Biochemist: The target is a luciferase-like domain-containing protein from Mesorhizobium, possibly just one domain of it, and the binder is an 85-residue minibinder.

Target sequence: MAGIPQTLAISGEFADWPLDQLTAVIKRAEAAGVETAVLPDTIPPAEGGAGWPDALILIGWLAASTGRIRFLGRVSSLGHQPYNLARRLASLDLISGGRAGWLMADEDFDAAFAAFSGKARLEGVDLADREKEFAAVVEGLWQSWDADALLLDKQAGRFLRPEAMHPLDHDGAHFSVRGPLNVMRSPRGRPDLLREADLGPVATAETPRTAFAILDGSAP

Starting binder: MRIREILEKLQSIIDVFDNGNPGDWEEAEKAREELAKIIRDFDDDDDDGDDEEQKKLKKVAKFLILDLNFDFGDNFFDFDDFFDN

In silico complex, binder last:
């Protein structure tokens, strides 16, 4: 109990972890009482190699393999369209029973992500303003459905009310997004959207061996 | 490993939708057909019901069909199976 971190962050260099070891680390973290696991976006190798699936696909698998631990994907807005990110996070939130969320990348992570992914930064774009609009669109899309929209009527074959659905109709400097989102709210209402400052104490694992050492209480 | 290979395939399907190529109906339809095939292959393996990891992957892949294909009017899939598990 003492010495077990509240949050276990997997290093962005985990692309070479065997999937069974990543899964075992997360299951051990849950059993040890870790509350939250952070997975970064996957950065594929520059040539010829397969990288891991991105963080959100991995979180889908890990959430299906666990029952209590929460997940945050450290995801850069530079690699995604806001409708698609909002959809994927809402889907993960539903499948996990409210255990998946988005950890917004900061400027330093975005620079590292761009360097690792080989993507150029957008030229002439105010990236801070773009990120703010991106997040606002994502949060707006998560409000597409009223909290009480999910009323299953199995006898009538109807599972939601159309009047509980609201298009976003966003037209801003960086994005035009009509909505509504095609995924309903989870029982919690919506996925978490957090920044690094919102996290409690974090331990970072760069290898499966380091992760097990942290979780077994033998880390320095 | 077979599960890693399936996750990578799911990622490639999602990348078609995430790249935001409007009017690319052929690629979107191909991606939907490939996902449906993955789901059918899991259903054909139901007599192997001892593989807990494949059951979890089936659940994730079926939920991705909801995510990738829908208005809700065309899909009356049973949400109770999702929430009761």
């Amino acid at each position: 109990m003492a010495g077990i971190p509240q949050t276990l962050a997997i290093s962005g260099e985990f692309a070479d972890w065997p999937l069974d070891q990543l899964t075992a680390v997360i299951k051990r973290a849950e059993a040890a009482g870790v509350e939250t696991a952070v997975l970064p976006d996957t950065i594929p190798p520059a040539e010829g190699g397969a990288g891991w699936p991105d963080a959100l696909i991995l979180i889908g698998w890990l959430a299906a393999s666990t029952g209590r631990i929460r997940f945050l994907g450290r995801v850069s807005s530079l690699g995604h369209q806001p409708y698609n990110l909002a959809r994927r996070l809402a889907s993960l939130d539903l499948i996990s029973g409210g255990r998946a969320g988005w950890l917004m990348a900061d400027e330093d992570f975005d620079a590292a992500f761009a360097a690792f992914s080989g993507k150029a930064r957008l030229e002439g774009v105010d990236l801070a303003d773009r990120e703010k609009e991106f997040a606002a669109v994502v949060e707006g899309l998560w409000q597409s459905w009223d909290a009480d929209a999910l009323l299953l009527d199995k006898q009538a074959g109807r599972f939601l009310r159309p009047e509980a659905m609201h298009p976003l109709d966003h037209d801003g400097a960086h994005f035009s997004v009509r909505g509504p989102l095609n995924v309903m709210r989870s029982p919690r209402g919506r996925p978490d959207l957090l920044r690094e400052a919102d996290l409690g104490p974090v331990a970072t694992a760069e290898t499966p061996r380091t992760a097990f050492a942290i979780l077994d209480g033998s880390a320095p | 490993m077979r599960i890693r290979e399936i996750l990578e395939k799911l990622q490639s399907i999602i990348d078609v939708f995430d790249n935001g190529n409007p009017g690319d109906w052929e690629e979107a339809e191909k991606a939907r057909e490939e996902l449906a095939k993955i789901i059918r292959d899991f259903d054909d393996d139901d007599d192997d019901g001892d593989d807990e990891e494949q059951k979890k992957l089936k659940k994730v892949a079926k939920f991705l069909i909801l995510d990738l294909n829908f208005d809700f009017g065309d899909n009356f899939f049973d949400f109770d199976d999702f929430f009761d598990n």

Which site are we looking at?

Structural biologist: A patch of target helices, including the stretches around Trp61 and Arg88, bordered by loops such as the one carrying Trp52. All structures and binding changes here are computational predictions, not experimental observations.

Biochemist: The first trial makes the changes L57I and F79K.

Structural biologist: The pair is predicted to be deleterious. Neither the starting binder nor this variant docks convincingly, so contacts offer no explanation. The start remains the current lead.

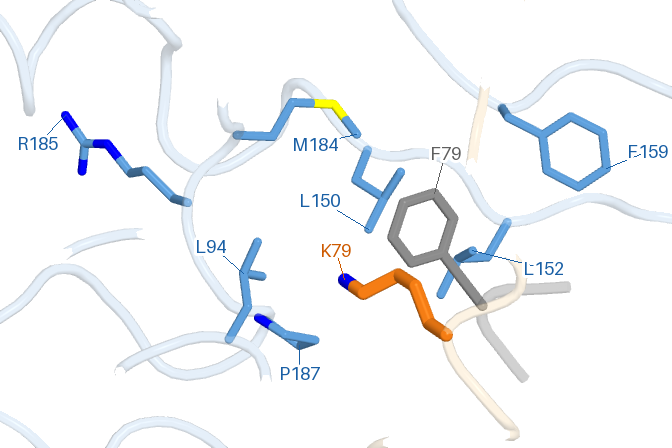
F79K near target Leu94, Leu150 and Met184, with the old side chain gray, the new one orange and target residues blue. These views use one predicted model apiece and draw its polar contacts as dashes; the description keeps to bonds found in a majority of the models.

Biochemist: What about P22E with F72D?

Structural biologist: That scores above the start and becomes the current lead. The binder now has a credible placement, yet neither new loop residue touches the target consistently. Any benefit may be indirect, perhaps through the binder's own shape.

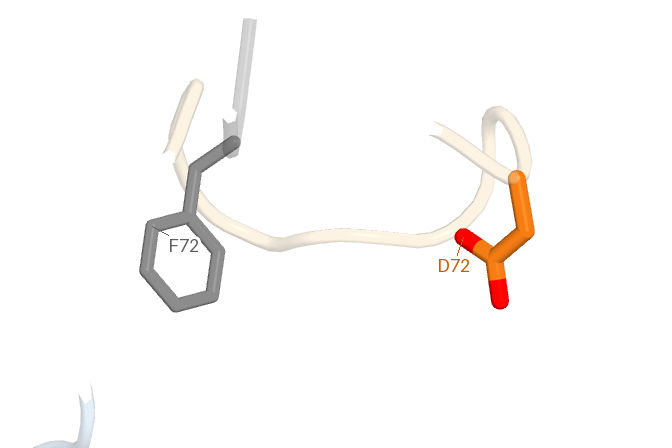
F72D, with the old binder laid onto the new pose and no target residue near enough to draw.

Biochemist: And R4I, E8L and K56N?

Structural biologist: They are predicted to boost binding, and all are kept. In binder helix 1, Arg4 and Glu8 only graze the target. Ile4 packs against target Leu19, Trp52 and Pro53, and Leu8 against the latter two, so nonpolar side chains plausibly suit this greasy surface. In helix 3, Asn56 preserves the lysine's hydrogen bond to the target's Ala64 backbone.

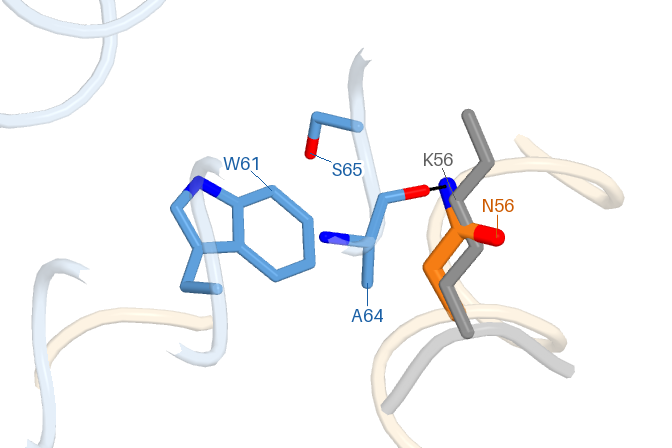
K56N beside target Trp61, Ala64 and Ser65.

Biochemist: Next come D18S, E53L and L68R.

Structural biologist: These are predicted to weaken binding sharply, and the binder loses its defined placement. Serine cannot replace binder Asp18's salt bridge to target Arg87, and Arg68 may bring positive charge near target arginines. Binder Glu53, which lay against target Trp61, changes too, so the cause is uncertain.

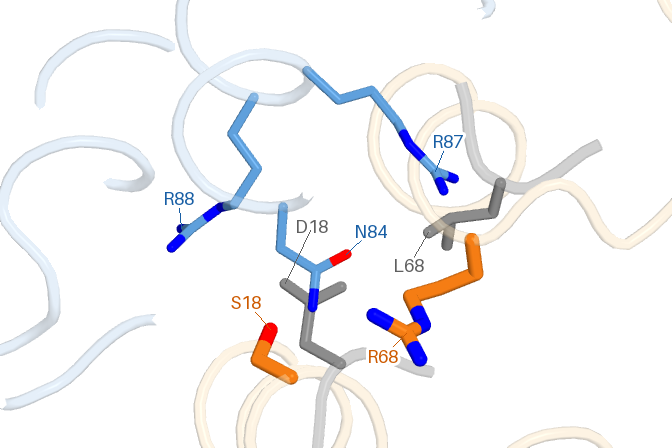
D18S and L68R with target Asn84, Arg87 and Arg88.

Biochemist: How do I3F and I4R fare?

Structural biologist: Far below the current lead, with no reliable docking. Binder Ile3 rested on target Leu19 and Trp61, and Ile4 on Leu19, Trp52 and Pro53. Added bulk at one position and restored charge at the other may spoil that nonpolar fit.

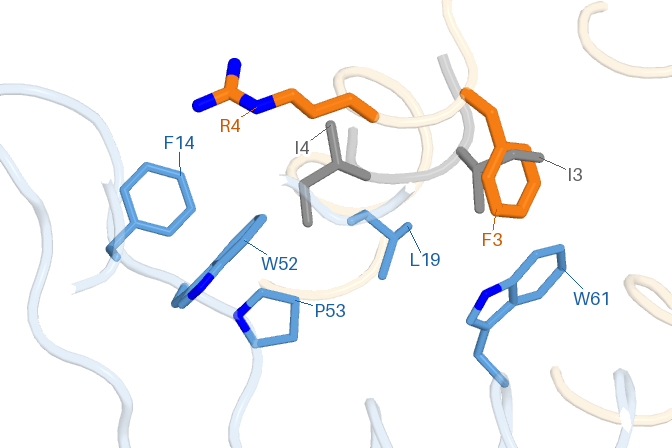
I3F and I4R, overlaid on the earlier pose, near target Leu19, Trp52 and Trp61.

Biochemist: What do N56L and V60L do?

Structural biologist: They are predicted to be neutral and are not kept. Binder Leu56 gives up the hydrogen bond to target Ala64 but packs on it and Trp61. Leu60 settles against target Gly60, which valine only brushed. Extra packing may offset the lost bond.

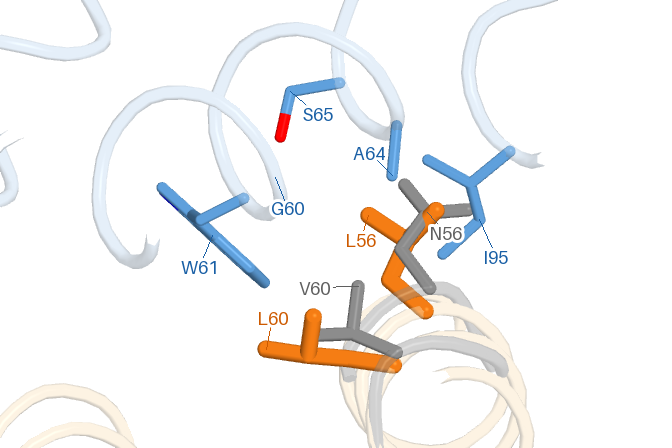
N56L and V60L facing target Gly60, Trp61 and Ala64.

Biochemist: Take E53Y with L68M.

Structural biologist: The combination is predicted to diminish binding. Binder Tyr53 still lies against target Trp61, and Met68 newly reaches target Asn182, but the binder shifts. Its Leu7 leaves target Leu19, and its Ile14 leaves target Ile57 and Arg88. New salt bridges to Arg88 apparently do not repay that lost packing.

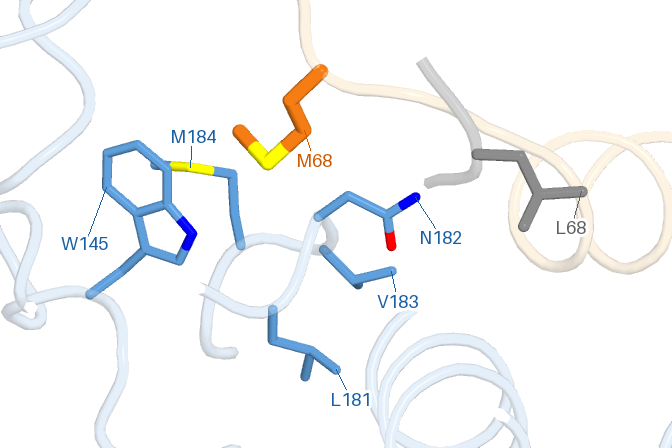
L68M near target Asn182 and Met184, with the old binder laid onto the new pose.

Biochemist: And I4F with L8Y?

Structural biologist: They are predicted to be strongly deleterious, leaving no trustworthy pose. Binder Ile4 and Leu8 both packed on target Trp52 and Pro53. Two aromatic rings may be too bulky there, although either could be responsible.

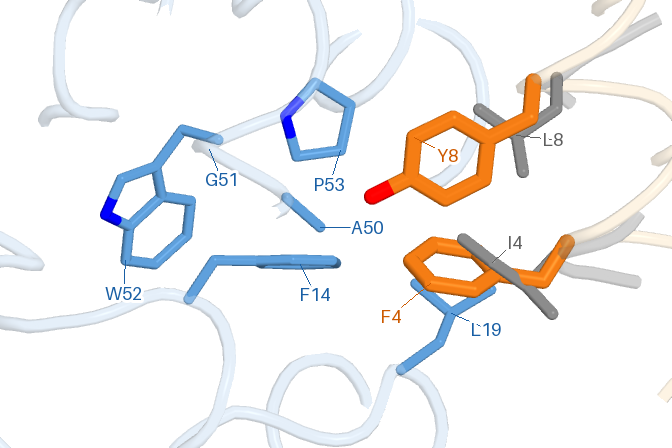
I4F and L8Y by target Leu19, Trp52 and Pro53.

Biochemist: Now A28Y and F63Y.

Structural biologist: These are predicted to strengthen binding, giving a new current lead. Binder position 28, in helix 2, makes no lasting target contact either way. Tyr63 keeps the phenylalanine's packing on target Ser91 and Ile95 and trades Leu94 for Leu92. Its hydroxyl may suit the polar edge of that patch. Elsewhere, binder Glu52 gains a salt bridge to target Lys27, while helix 1 rearranges its contacts.

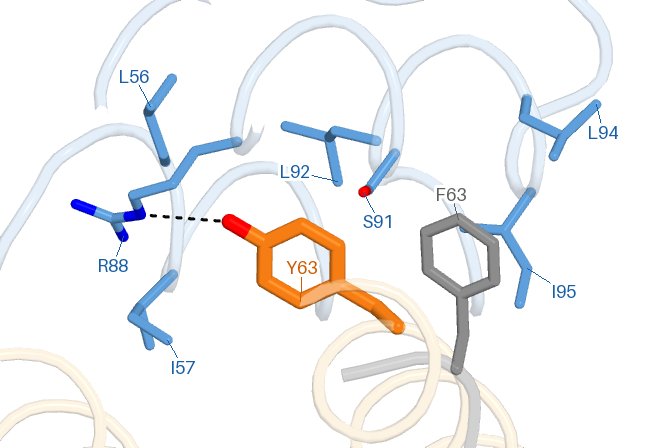
F63Y among target Arg88, Ser91, Leu92 and Ile95.

Biochemist: What happens with I3W and F79V?

Structural biologist: The variant scores far below the current lead. Binder Trp3 retains target Trp61 but loses Leu19. In helix 4, Val79 retains target Leu150 but loses Phe159. One side chain may be too large and the other too short.

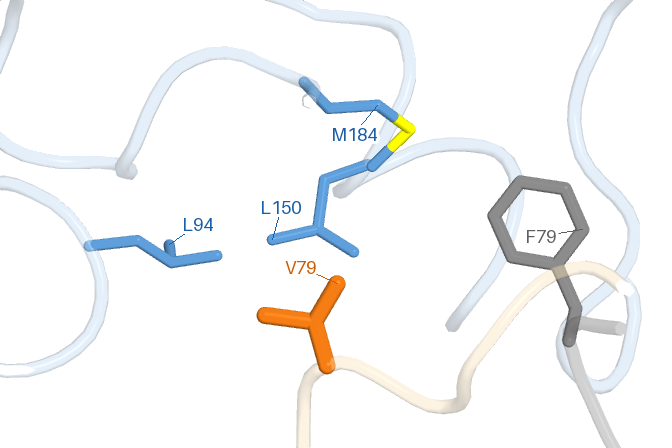
F79V near target Leu94, Leu150 and Met184, with the old binder laid onto the new pose.

Biochemist: Then D18L and F70L?

Structural biologist: Binding is predicted to weaken. Binder Leu18 still touches target Asn84 but cannot form the salt bridge to Arg87, a plausible cost. Loop residue Phe70 only skimmed target Asn182, and leucine makes no regular contact. Binder Glu52 also loses its pairing with target Lys27.

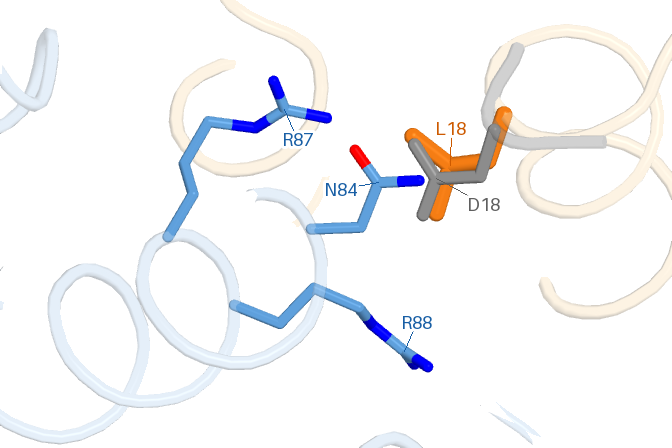
D18L beside target Asn84, Arg87 and Arg88.

Biochemist: How about L10Y and I14E?

Structural biologist: They are predicted to diminish binding greatly, and the docking becomes uncertain. Binder Leu10 just grazed target Ile57, while Ile14 packed on it and Arg88. Glutamate might seem a good partner for arginine, but it probably puts charge against the nonpolar Ile57. Tyrosine's bulk could also contribute.

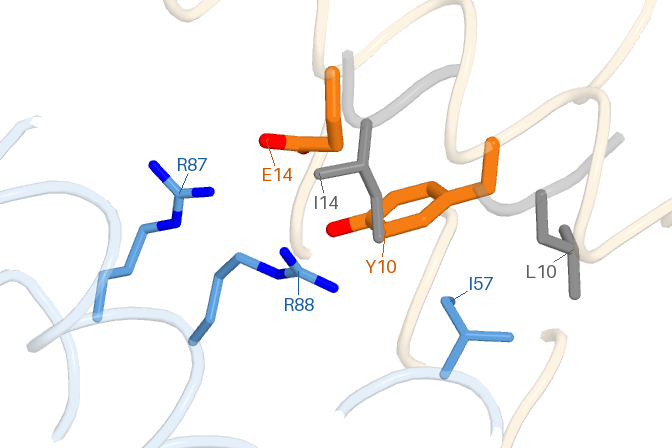
L10Y and I14E, overlaid on the earlier pose, near target Ile57, Arg87 and Arg88.

Biochemist: The next trial combines K59I, V60N and L66Y.

Structural biologist: It scores below the current lead, and the binder moves. Its Ile59 loses the lysine's contact with target Ala64, and Tyr66 leaves target Leu94, merely brushing Asn182. Asn60 trades packing on target Trp61 for a hydrogen bond to the Gly60 backbone. That bond seems a poor exchange for helix 3's lost packing.

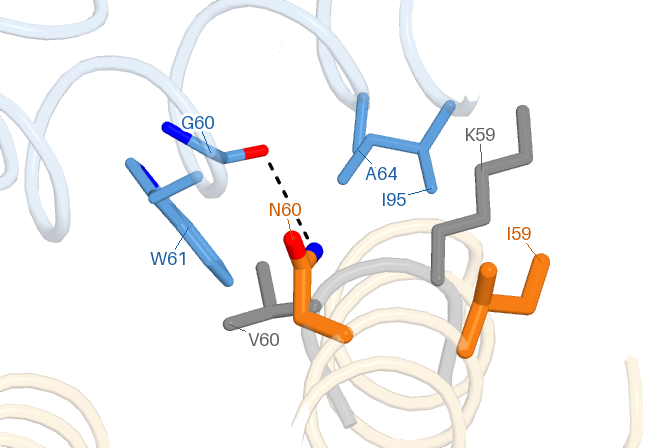
K59I and V60N facing target Gly60, Trp61, Ala64 and Ile95.

Biochemist: And R32F with F83L?

Structural biologist: That pair is predicted to be deleterious. Binder position 32 stays clear of the target. Phe83 packed on target Leu150, which the smaller leucine apparently cannot reach, and the salt bridge to target Lys27 disappears too.

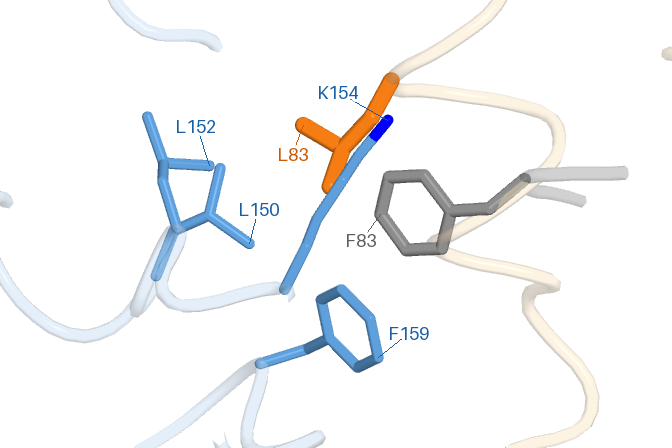
F83L near target Leu150, Leu152 and Phe159, with the old binder laid onto the new pose.

Biochemist: What of Y63H and F70K?

Structural biologist: Together they are predicted to weaken binding. Binder His63 holds target Ile95 but loses Ser91 and Leu92, suggesting that this smaller, more polar ring covers the patch poorly. Lys70, like phenylalanine, hardly meets target Asn182. Helix 3 also loses contacts with target Lys27, Trp61 and Ala64.

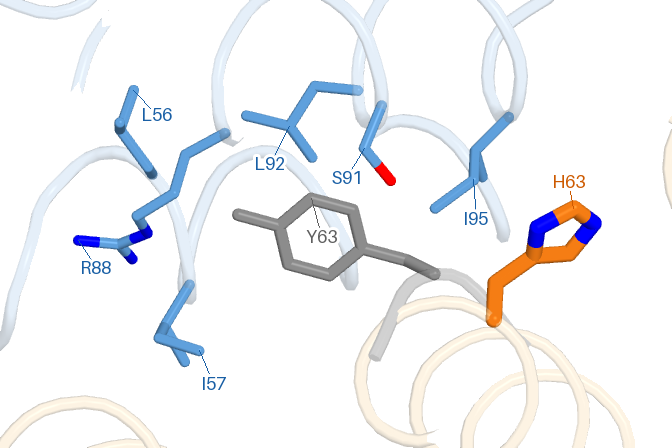
Y63H among target Ser91, Leu92 and Ile95.

Biochemist: Consider L57F and K59L.

Structural biologist: They are predicted to be beneficial, and both join the current lead. Binder Leu59 spans target Ala63, Ala64 and Ile95, where lysine packed only on Ala64. Phe57 actually touches target Trp61 less than leucine did, so position 59 is the likelier contributor. Isoleucine made no lasting contact there, so shape may matter, though it came with other changes. Binder Ile4 also returns to target Trp52 and Pro53.

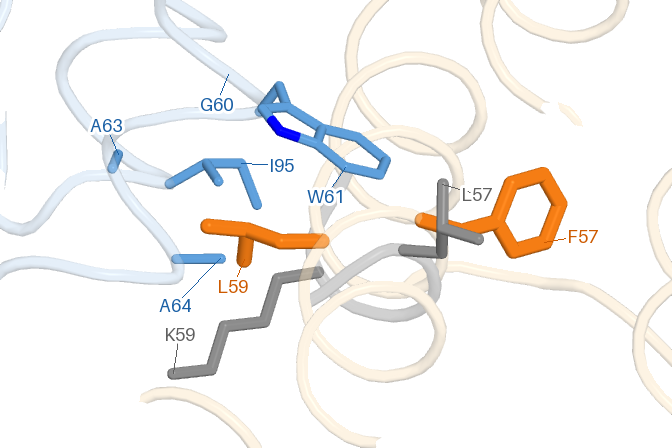
L57F and K59L near target Trp61, Ala63, Ala64 and Ile95.

Biochemist: What about D18E and G23D?

Structural biologist: The variant scores far below the current lead, and the contacts do not say why. Binder Glu18 keeps both the packing on target Asn84 and the salt bridge to Arg87, while loop position 23 stays off the target. Losing glycine might strain that loop, but that is conjecture.

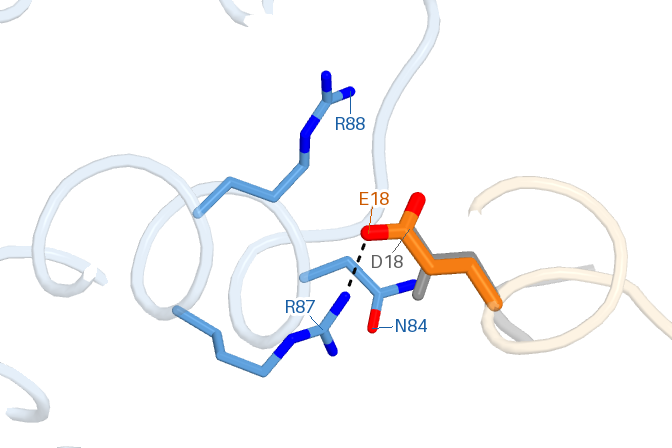
D18E beside target Asn84, Arg87 and Arg88.

Biochemist: And Y63L, F79N and F83W?

Structural biologist: These are predicted to be severely deleterious. Binder Tyr63 hydrogen-bonded to target Arg88 and packed on Ser91, Leu92 and Ile95, whereas leucine retains only Ile95. Asn79 loses target Met184. Trp83 abandons target Leu94, Leu150, Leu152 and Pro187, barely reaching Met184. Any of these losses could matter.

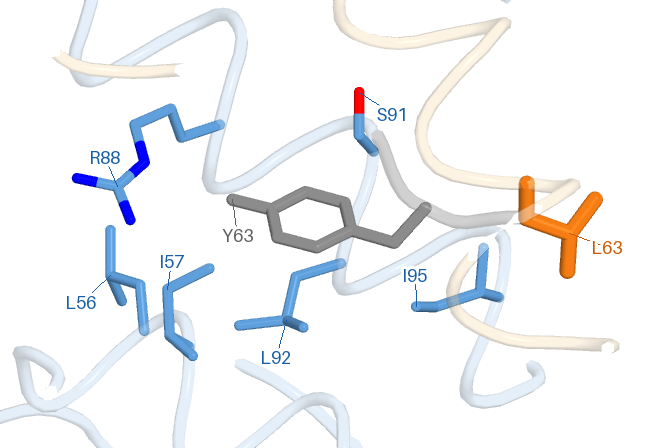
Y63L among target Arg88, Ser91, Leu92 and Ile95.

Biochemist: Which design comes out best overall?

Structural biologist: The one carrying R4I, E8L, P22E, A28Y, K56N, L57F, K59L, F63Y and F72D. It scores far above the start, with a confidently predicted interface.

Final binder: MRIIEILLKLQSIIDVFDNGNEGDWEEYEKAREELAKIIRDFDDDDDDGDDEEQKNFKLVAKYLILDLNFDDGDNFFDFDDFFDN

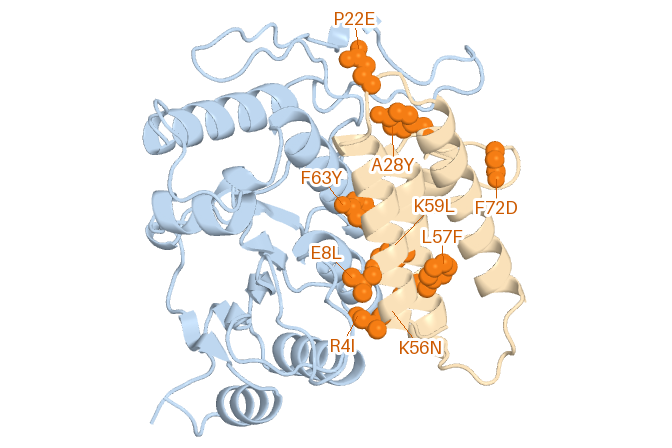
The final complex, with the target pale blue, the binder pale orange and side chains that differ from the start as orange spheres.

Biochemist: So what does this target want from a binder?

Structural biologist: The predictions favor well-fitted nonpolar packing with polar partners around it, though the changes came in groups, so individual preferences are inferences. Helix 1 supplies medium-sized aliphatic side chains: Ile3, Ile4, Leu7 and Leu8 cover target Leu19, Trp52, Pro53 and Trp61, while Ile14 rests on target Arg88.

In helix 3, Leu59, Val60, Tyr63 and Leu66 cover the target's surface from Gly60 to Ala64 and from Ser91 to Ile95. Position 56 appears to tolerate either hydrogen bonding or packing. In helix 4, Phe79 and Phe83 reach toward target Met184 and Leu150. Binder acids complete the interface: Asp18 and Asp67 pair with target Arg87, Glu52 with Lys27, and Asp80 with Lys154.

The predictions argue against aromatic bulk at binder positions 3, 4 and 8, charge at 4 or 14, and smaller residues at 63. They also favor leaving Asp18, Phe79 and Phe83 in place.